# Reading a thioesterase surface through minibinder mutations

Look first at a phenylalanine on a beta strand of our target, a thioesterase from Pseudomonadota. Its ring offers a binder a nonpolar surface, while its backbone offers hydrogen bonds to a partner strand.

Here is the target: MPFVTTRKILFGDCDPAGIVYTPRISYFVIEAIHEFLSHQLGGEGLRKLFAMGVMPPARALSIEFLAPMAWDDLICVHVSRGPLGRTSFSFAVEGVGASGEACFRASMTQVCVCPDSKQPVELPEALRQALSSTSD

And here is our starting minibinder, 88 residues long: SNRLPFPELRLPSGDIAREVESDHPGFDYVLYLRRGDADVVVYLEPEDPDSIIIEVESDNGKHITIVPLDTPPAEVAAIVEDLLRKAQ

Predicted complex (target, then binder):
């Protein structure tokens, strides 16, 4: 089952016409992924990642825009695991409106790097297990 | 800086996205290319100048990919070609 969270669209997310400013959707994606990581790591997911000695910068974030979102909309954001590599991990994210319409679809790939050297390093075992296990 | 460190982007196809002045209030300059009914716009993220935004929009949809500023131009060019294929 994909992880699901909700996001209310705020006036500050929108252009003057009341429609979500397109690059703002990247924040919805990143927020949802961070909530998923916190769920999988038993709370405080980013703090736990930093304690493992890695930083997970995004290598790429791709977004397809399917339907406009307006302020006061309530969007269900679904997070699914994507490919898991030696140093990289990925997510698929979909935003769904109240009527069930898909509003955006995204994918994000992150790479574990050493904070000091900035070079890619292997996923810590705890992270690999958290991303490999089901929550049931 | 609110403009890319390269004034043009040469694609594998031979097409070139060239710097133009933007009429949008967040973007002074963008790289632009039109192929068929698809518009390509490449620019720095206004609130995060370490990120390149690559947008492709056509009648069939709108796609963006966001990559770090230090992404090689050849890789950016390859992403543009991939998004153009998806926009068909």
């Amino acid at each position: 089952m994909p992880f699901v969270t909700t996001r209310k669209i705020l006036f500050g997310d929108c252009d003057p016409a009341g429609i979500v400013y397109t690059p703002r959707i990247s924040y919805f994606v990143i927020e949802a992924i961070h909530e998923f990581l916190s769920h999988q790591l038993g709370g405080e997911g980013l703090r736990k990642l930093f304690a493992m000695g890695v930083m997970p910068p995004a290598r790429a974030l791709s977004i397809e825009f399917l339907a406009p979102m307006a302020w006061d909309d309530l969007i269900c954001v679904h997070v699914s695991r994507g490919p898991l590599g030696r140093t990289s991990f990925s997510f698929a994210v979909e935003g769904v409106g109240a009527s069930g319409e898909a509003c955006f679809r995204a994918s994000m790939t992150q790479v574990c790097v050493c904070p000091d050297s900035k070079q890619p390093v292997e996923l810590p075992e705890a992270l690999r297990q958290a991303l490999s296990s089901t929550s049931d | 800086s609110n403009r890319l460190p390269f004034p043009e982007l040469r694609l594998p196809s031979g097409d070139i996205a060239r710097e133009v002045e933007s009429d949008h209030p967040g973007f002074d300059y963008v790289l632009y290319l039109r192929r068929g009914d698809a518009d390509v716009v490449v620019y720095l993220e206004p609130e995060d100048p370490d990120s390149i935004i690559i947008e492709v929009e056509s009648d069939n949809g709108k796609h963006i990919t966001i990559v770090p500023l230090d992404t090689p131009p050849a890789e950016v060019a390859a992403i543009v070609e991939d998004l153009l294929r998806k926009a068909q």

All the structures and outcomes we discuss are computed predictions, and real binding may differ.

The binder lays its sixth strand alongside the target's, so that binder K62, I64 and I66 pair, backbone to backbone, with target F65, I63 and L61. Nearby, a helical stretch of the target presents T22, P23 and Y27 to binder K62, I53 and E47, respectively. Binder E75 adds a salt bridge to target R59.

We compare each variant with the best design so far, which we call the template. Mutations are always in the binder.

## 1. H to Y at position 63

We begin on the pairing strand, where H63 rests against target E64. With tyrosine here, the variant is predicted to bind more tightly, and it becomes the template. Y63 keeps the packing and adds a hydrogen bond to E64. Plausibly, its longer reach brings a donor up to the carboxylate.

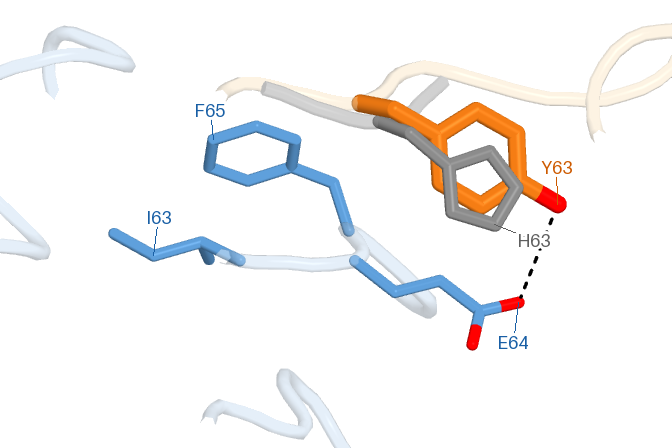
H to Y at position 63 beside target I63, E64 and F65, with the old side chain gray, the new one orange and target residues blue. Each close-up shows one of several predicted models, with close polar atoms joined by dashes; some don't hold up in repeat predictions, and the text doesn't count them.

## 2. V to W at position 67

Farther along the strand, tryptophan replaces V67, which lies against target A60. Predicted affinity is far lower, so valine stays. The variant cannot be placed reliably on the target, and we can only suspect that the indole is too bulky for the strands to meet.

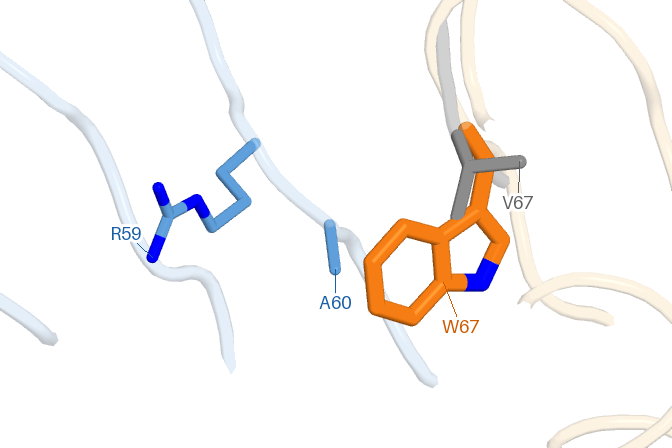
V to W at position 67, overlaid on the template's pose near target R59 and A60.

## 3. I to M at position 66

Binder I66 meets target L61 through both packing and backbone hydrogen bonding. Methionine in its place scores far below the template and leaves the binding arrangement uncertain. Both side chains are hydrophobic, so the likely difference is shape: a flexible chain replaces a compact, branched one.

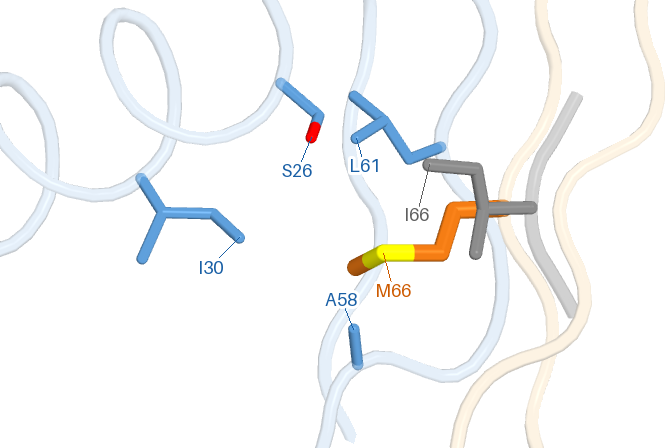
I to M at position 66, among target S26, I30, A58 and L61.

## 4. Y to V at position 63

Now we return to Y63, which lies on target E64 and hydrogen-bonds to it. Valine here is predicted to be severely damaging, and we keep tyrosine. No dependable complex emerges. Valine generally suits strands, but it probably lacks the reach toward E64 that the histidine and tyrosine rings provide.

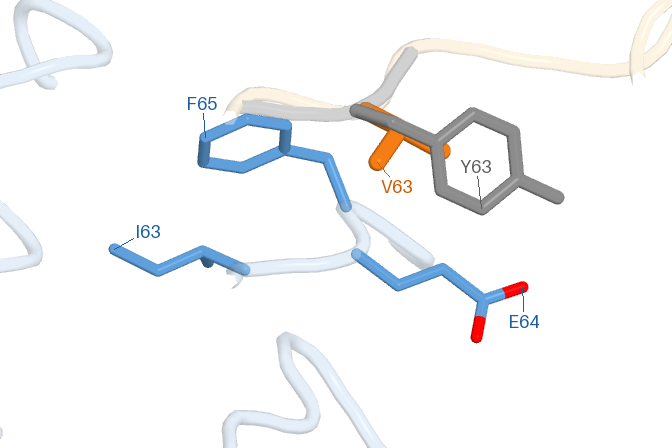
Y to V at position 63, with target I63, E64 and F65.

## 5. T to Q at position 65

In the middle of the pairing strand, T65 hydrogen-bonds to target S62. The glutamine variant is predicted to bind much more weakly, and its contacts are unresolved. An amide can form hydrogen bonds too, but on this longer side chain it may overshoot the serine.

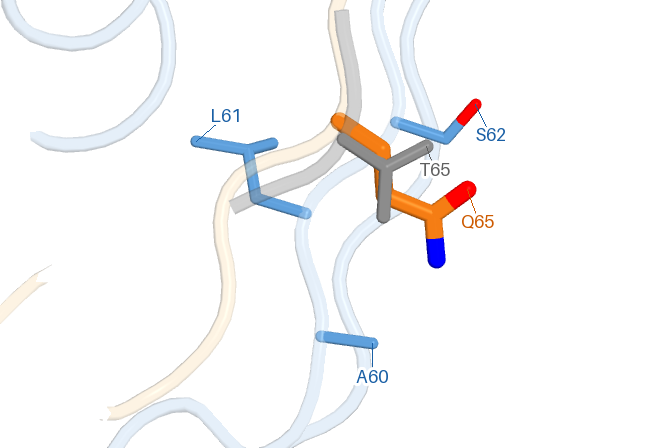
T to Q at position 65, opposite target A60, L61 and S62.

## 6. I to L at position 66

Here I66, the partner of target L61, becomes its isomer, leucine. The mutation is computed to be highly unfavorable, and the binder finds no clear placement. Moving the branch one carbon outward may spoil the fit, and it gives up the beta branching that favors an extended backbone.

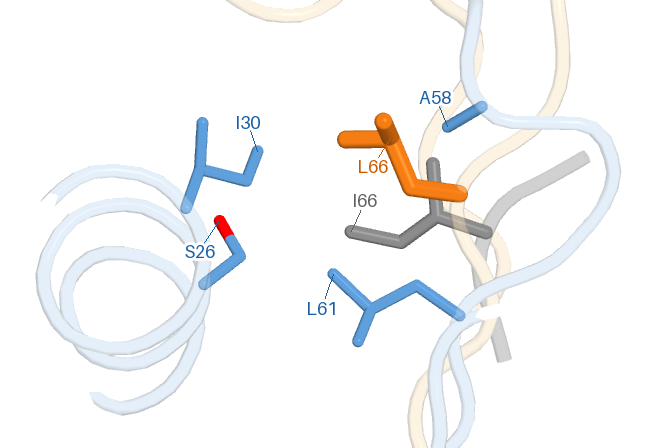
I to L at position 66, surrounded by target S26, I30, A58 and L61.

## 7. E to W at position 47

Let us turn to a binder loop, where E47 hydrogen-bonds to target Y27. With tryptophan there, predicted affinity falls sharply, so glutamate remains. We have no trustworthy structure to inspect, but an indole cannot accept a hydrogen bond as a carboxylate does, and its bulk may add to the cost.

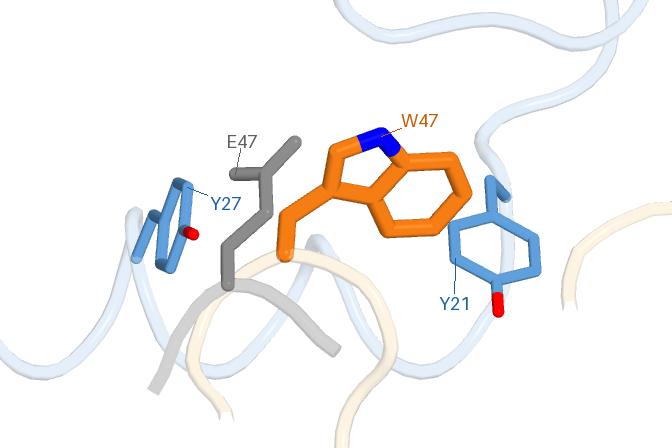
E to W at position 47, near target Y21 and Y27.

## 8. I to V at position 66

Valine keeps the beta branch of I66 while trimming one carbon from the side chain that meets target L61. This variant scores far below the template, with no settled binding geometry. Branching alone is apparently insufficient, and the packing seems to need isoleucine's full length as well.

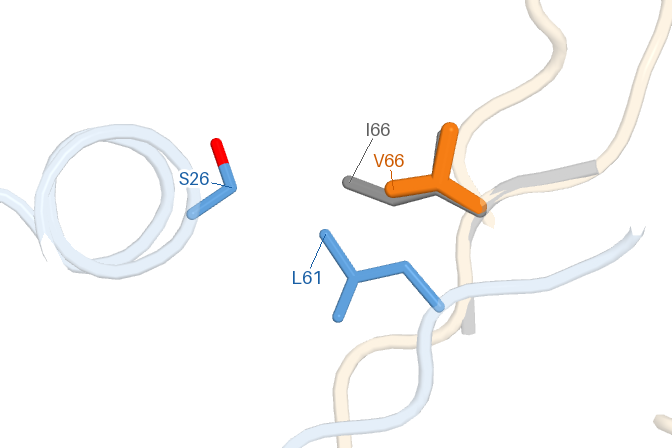
V in place of I at position 66, superimposed on the template's pose beside target S26 and L61.

## 9. I to F at position 53

On the binder's fifth strand, I53 touches target P23 in the starting design but has no consistent target contact in the current template. Phenylalanine is predicted to be advantageous, and we carry it forward.

F53 sits against P23, a familiar pairing of an aromatic face with a proline ring. Elsewhere, binder H24 and E45 now lean on target Y21, and E45 also hydrogen-bonds to it. The larger ring may settle this whole side of the binder against the target.

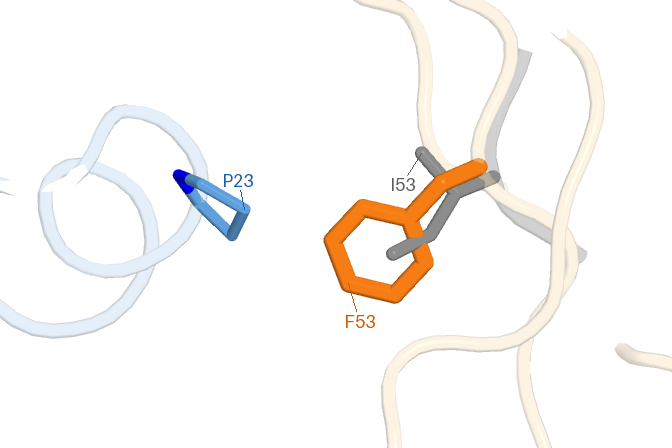
I to F at position 53, next to target P23.

## 10. I to N at position 64, I to L at position 66, V to N at position 67

These mutations all fall on the pairing strand. Binder I64 pairs with target I63 and touches F65, while binder I66 and V67 meet target L61 and A60. Together, the changes are predicted to be very damaging, and the template stands.

No reliable interface is modelled. Leucine at 66 was already costly alone, so we cannot tell what the asparagines contribute, although polar amides seem poor partners for these nonpolar residues.

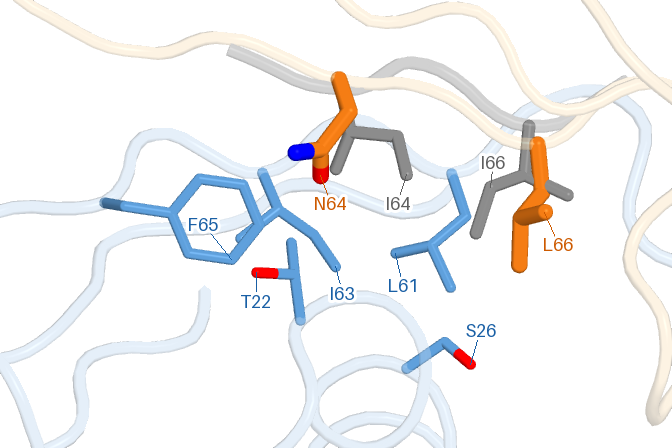
I to N at position 64 and I to L at position 66, overlaid on the template's pose near target L61, I63 and F65.

## 11. I to L at position 64

Next, leucine replaces I64, which bonds to the backbone of target I63 and rests on F65. Predicted affinity is higher, making this our new template. L64 preserves those contacts and also packs against I63, as isoleucine did in the starting design. Its more distant branch may span I63 and F65 better in the present setting.

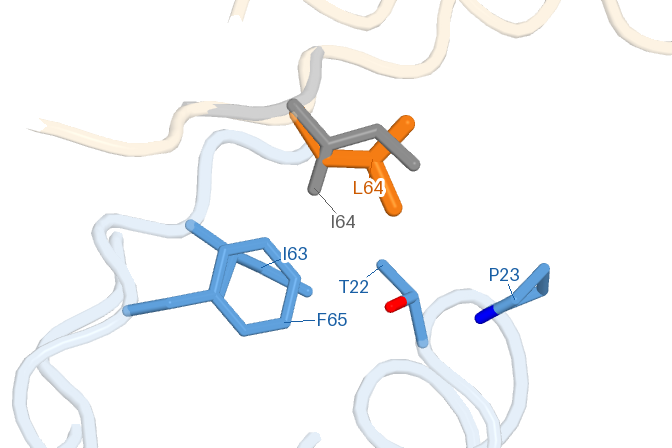
I to L at position 64, with target T22, P23, I63 and F65.

## 12. I to W at position 66

Binder I66, still paired with target L61, now becomes tryptophan. The variant is predicted to bind far more weakly, and where it would sit is unclear. With smaller, similar-sized and larger hydrophobic replacements all disfavored, we can infer a close requirement for isoleucine's shape.

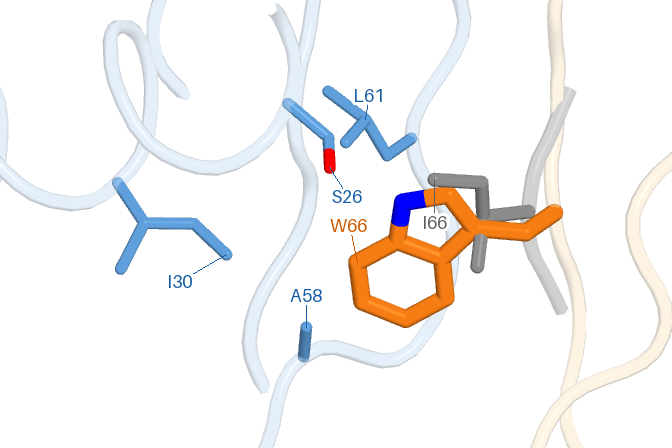
I to W at position 66, alongside target S26, I30, A58 and L61.

## 13. T to L at position 65

Leucine puts a nonpolar side chain where T65 hydrogen-bonds to target S62. This is computed to be unfavorable, so threonine stays. L65 still touches S62, but the hydrogen bond is gone. Taken with the glutamine result, that suggests the serine is best served by a partner that is both short and polar.

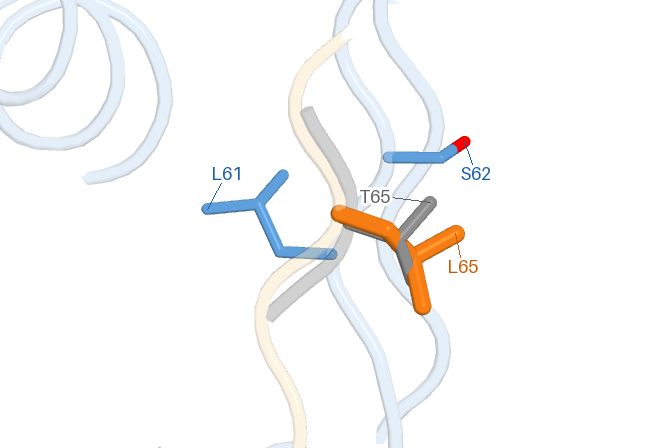
T to L at position 65, across from target L61 and S62.

## 14. F to I at position 27, D to M at position 48, E to Q at position 55

In the binder's loops, F27 only grazes target Y21, and D48 has no lasting target contact. On the fifth strand, E55 just brushes target T22. The combined variant scores above the template and takes its place.

Binder I27 and Q55 remain marginal contacts, while M48 now lies against target Y27. Methionine suits an aromatic neighbor, which offers one explanation. Removing negative charge could also matter, and no variant separates these mutations.

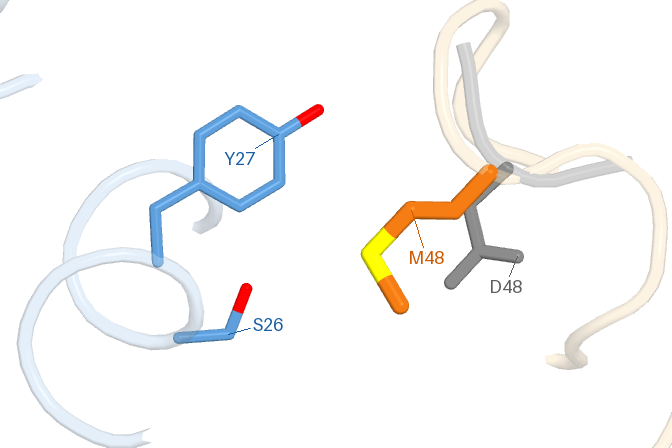
D to M at position 48, near target S26 and Y27.

## 15. E to L at position 45

The binder's loop residue E45 touches target Y21 and P23 and hydrogen-bonds to the tyrosine. With leucine, predicted affinity is lower, and we retain glutamate. L45 holds on to P23 but loses Y21, so the polar link to that tyrosine appears to be worth more than added hydrophobicity.

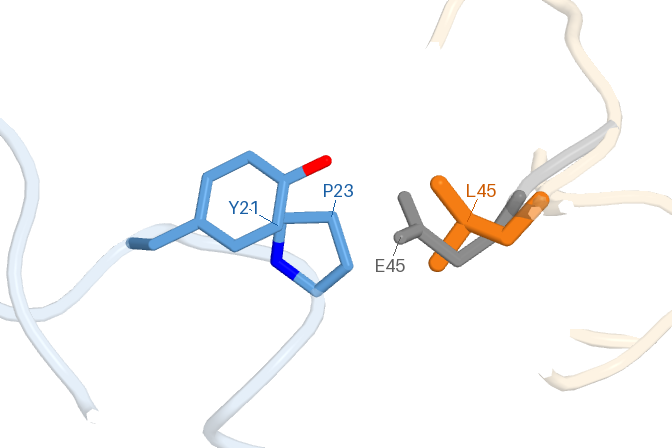
E to L at position 45, beside target Y21 and P23.

## 16. E to D at position 45, K to D at position 62, L to Y at position 64

In the template, E45 engages target Y21 and P23. Binder K62 hydrogen-bonds to target T22 and pairs with F65, and binder L64 covers target I63 and F65. Mutating them together is computed to be strongly unfavorable, so none of the changes is kept.

Without a credible complex, contacts cannot tell us why. A shorter acid at 45, reversed charge at 62 and crowding at 64 are all candidates.

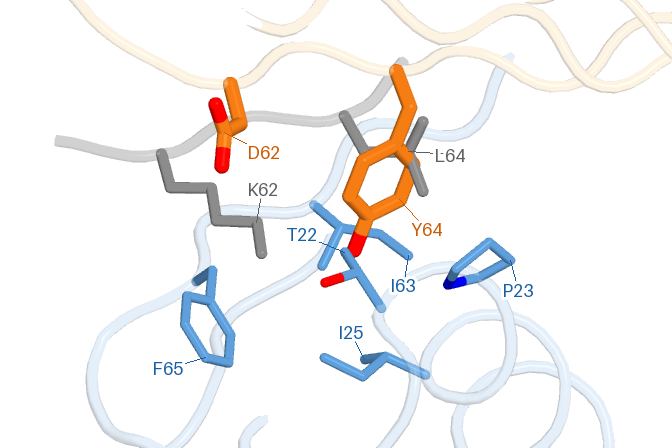
L to Y at position 64 and K to D at position 62, among target T22, P23, I63 and F65.

## 17. F to L at position 53, I to V at position 66, P to I at position 68

Binder F53 rests on target P23, I66 pairs with target L61, and P68 skims target A58 and R59. Changing all three gives a variant that scores far below the template, with no well-defined placement. Valine at 66 could account for this, given its earlier result, so the effects of the other mutations remain open.

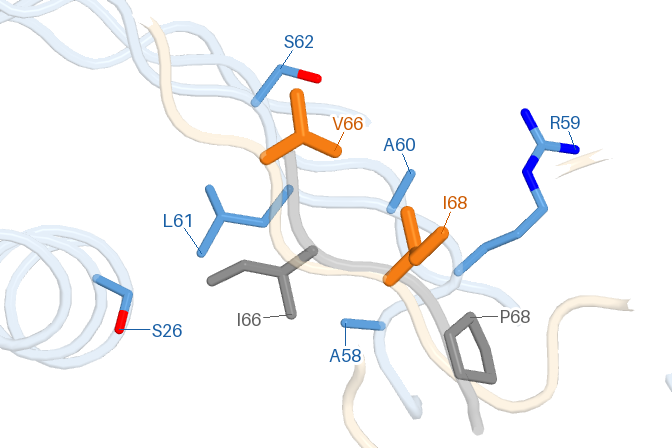
I to V at position 66 and P to I at position 68, overlaid on the template's pose near target A58, R59 and L61.

## What this target wants

The best design overall is variant 14, which is predicted to bind far more tightly than the start. It carries I27, M48, F53, Q55, Y63 and L64.

Its sequence is: SNRLPFPELRLPSGDIAREVESDHPGIDYVLYLRRGDADVVVYLEPEMPDSIFIQVESDNGKYLTIVPLDTPPAEVAAIVEDLLRKAQ

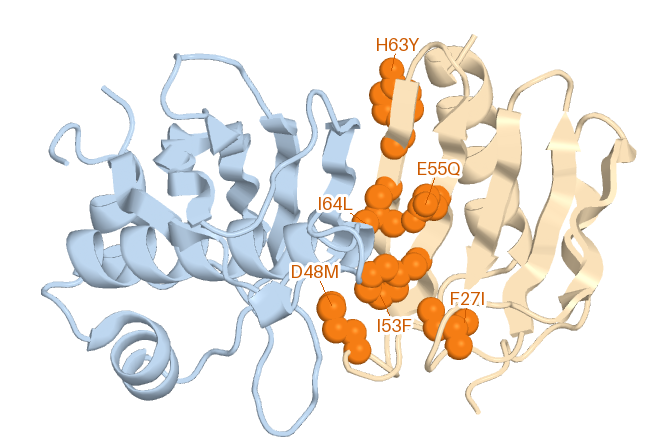
The whole final complex, with the target pale blue, the binder pale orange and side chains that differ from the start as orange spheres.

The predictions favor a binder strand paired with target L61, I63 and F65. Along it, they prefer leucine at 64 and, specifically, isoleucine at 66, with K62 retained against target T22 and F65. The intervening positions call for hydrogen bonding at a suitable reach: tyrosine at 63 for target E64, and threonine at 65 for target S62.

Beside the strand, they favor an aromatic ring at 53 over target P23, and glutamates at 45 and 47 for target Y21 and Y27. Methionine at 48 may help, though its evidence is shared with other mutations. The starting salt bridge to target R59 does not appear in the final interface.

They argue against reshaping I66, shrinking Y63, putting tryptophan at 47 or 67, and trading the polar contacts at 45 and 65 for hydrophobic ones.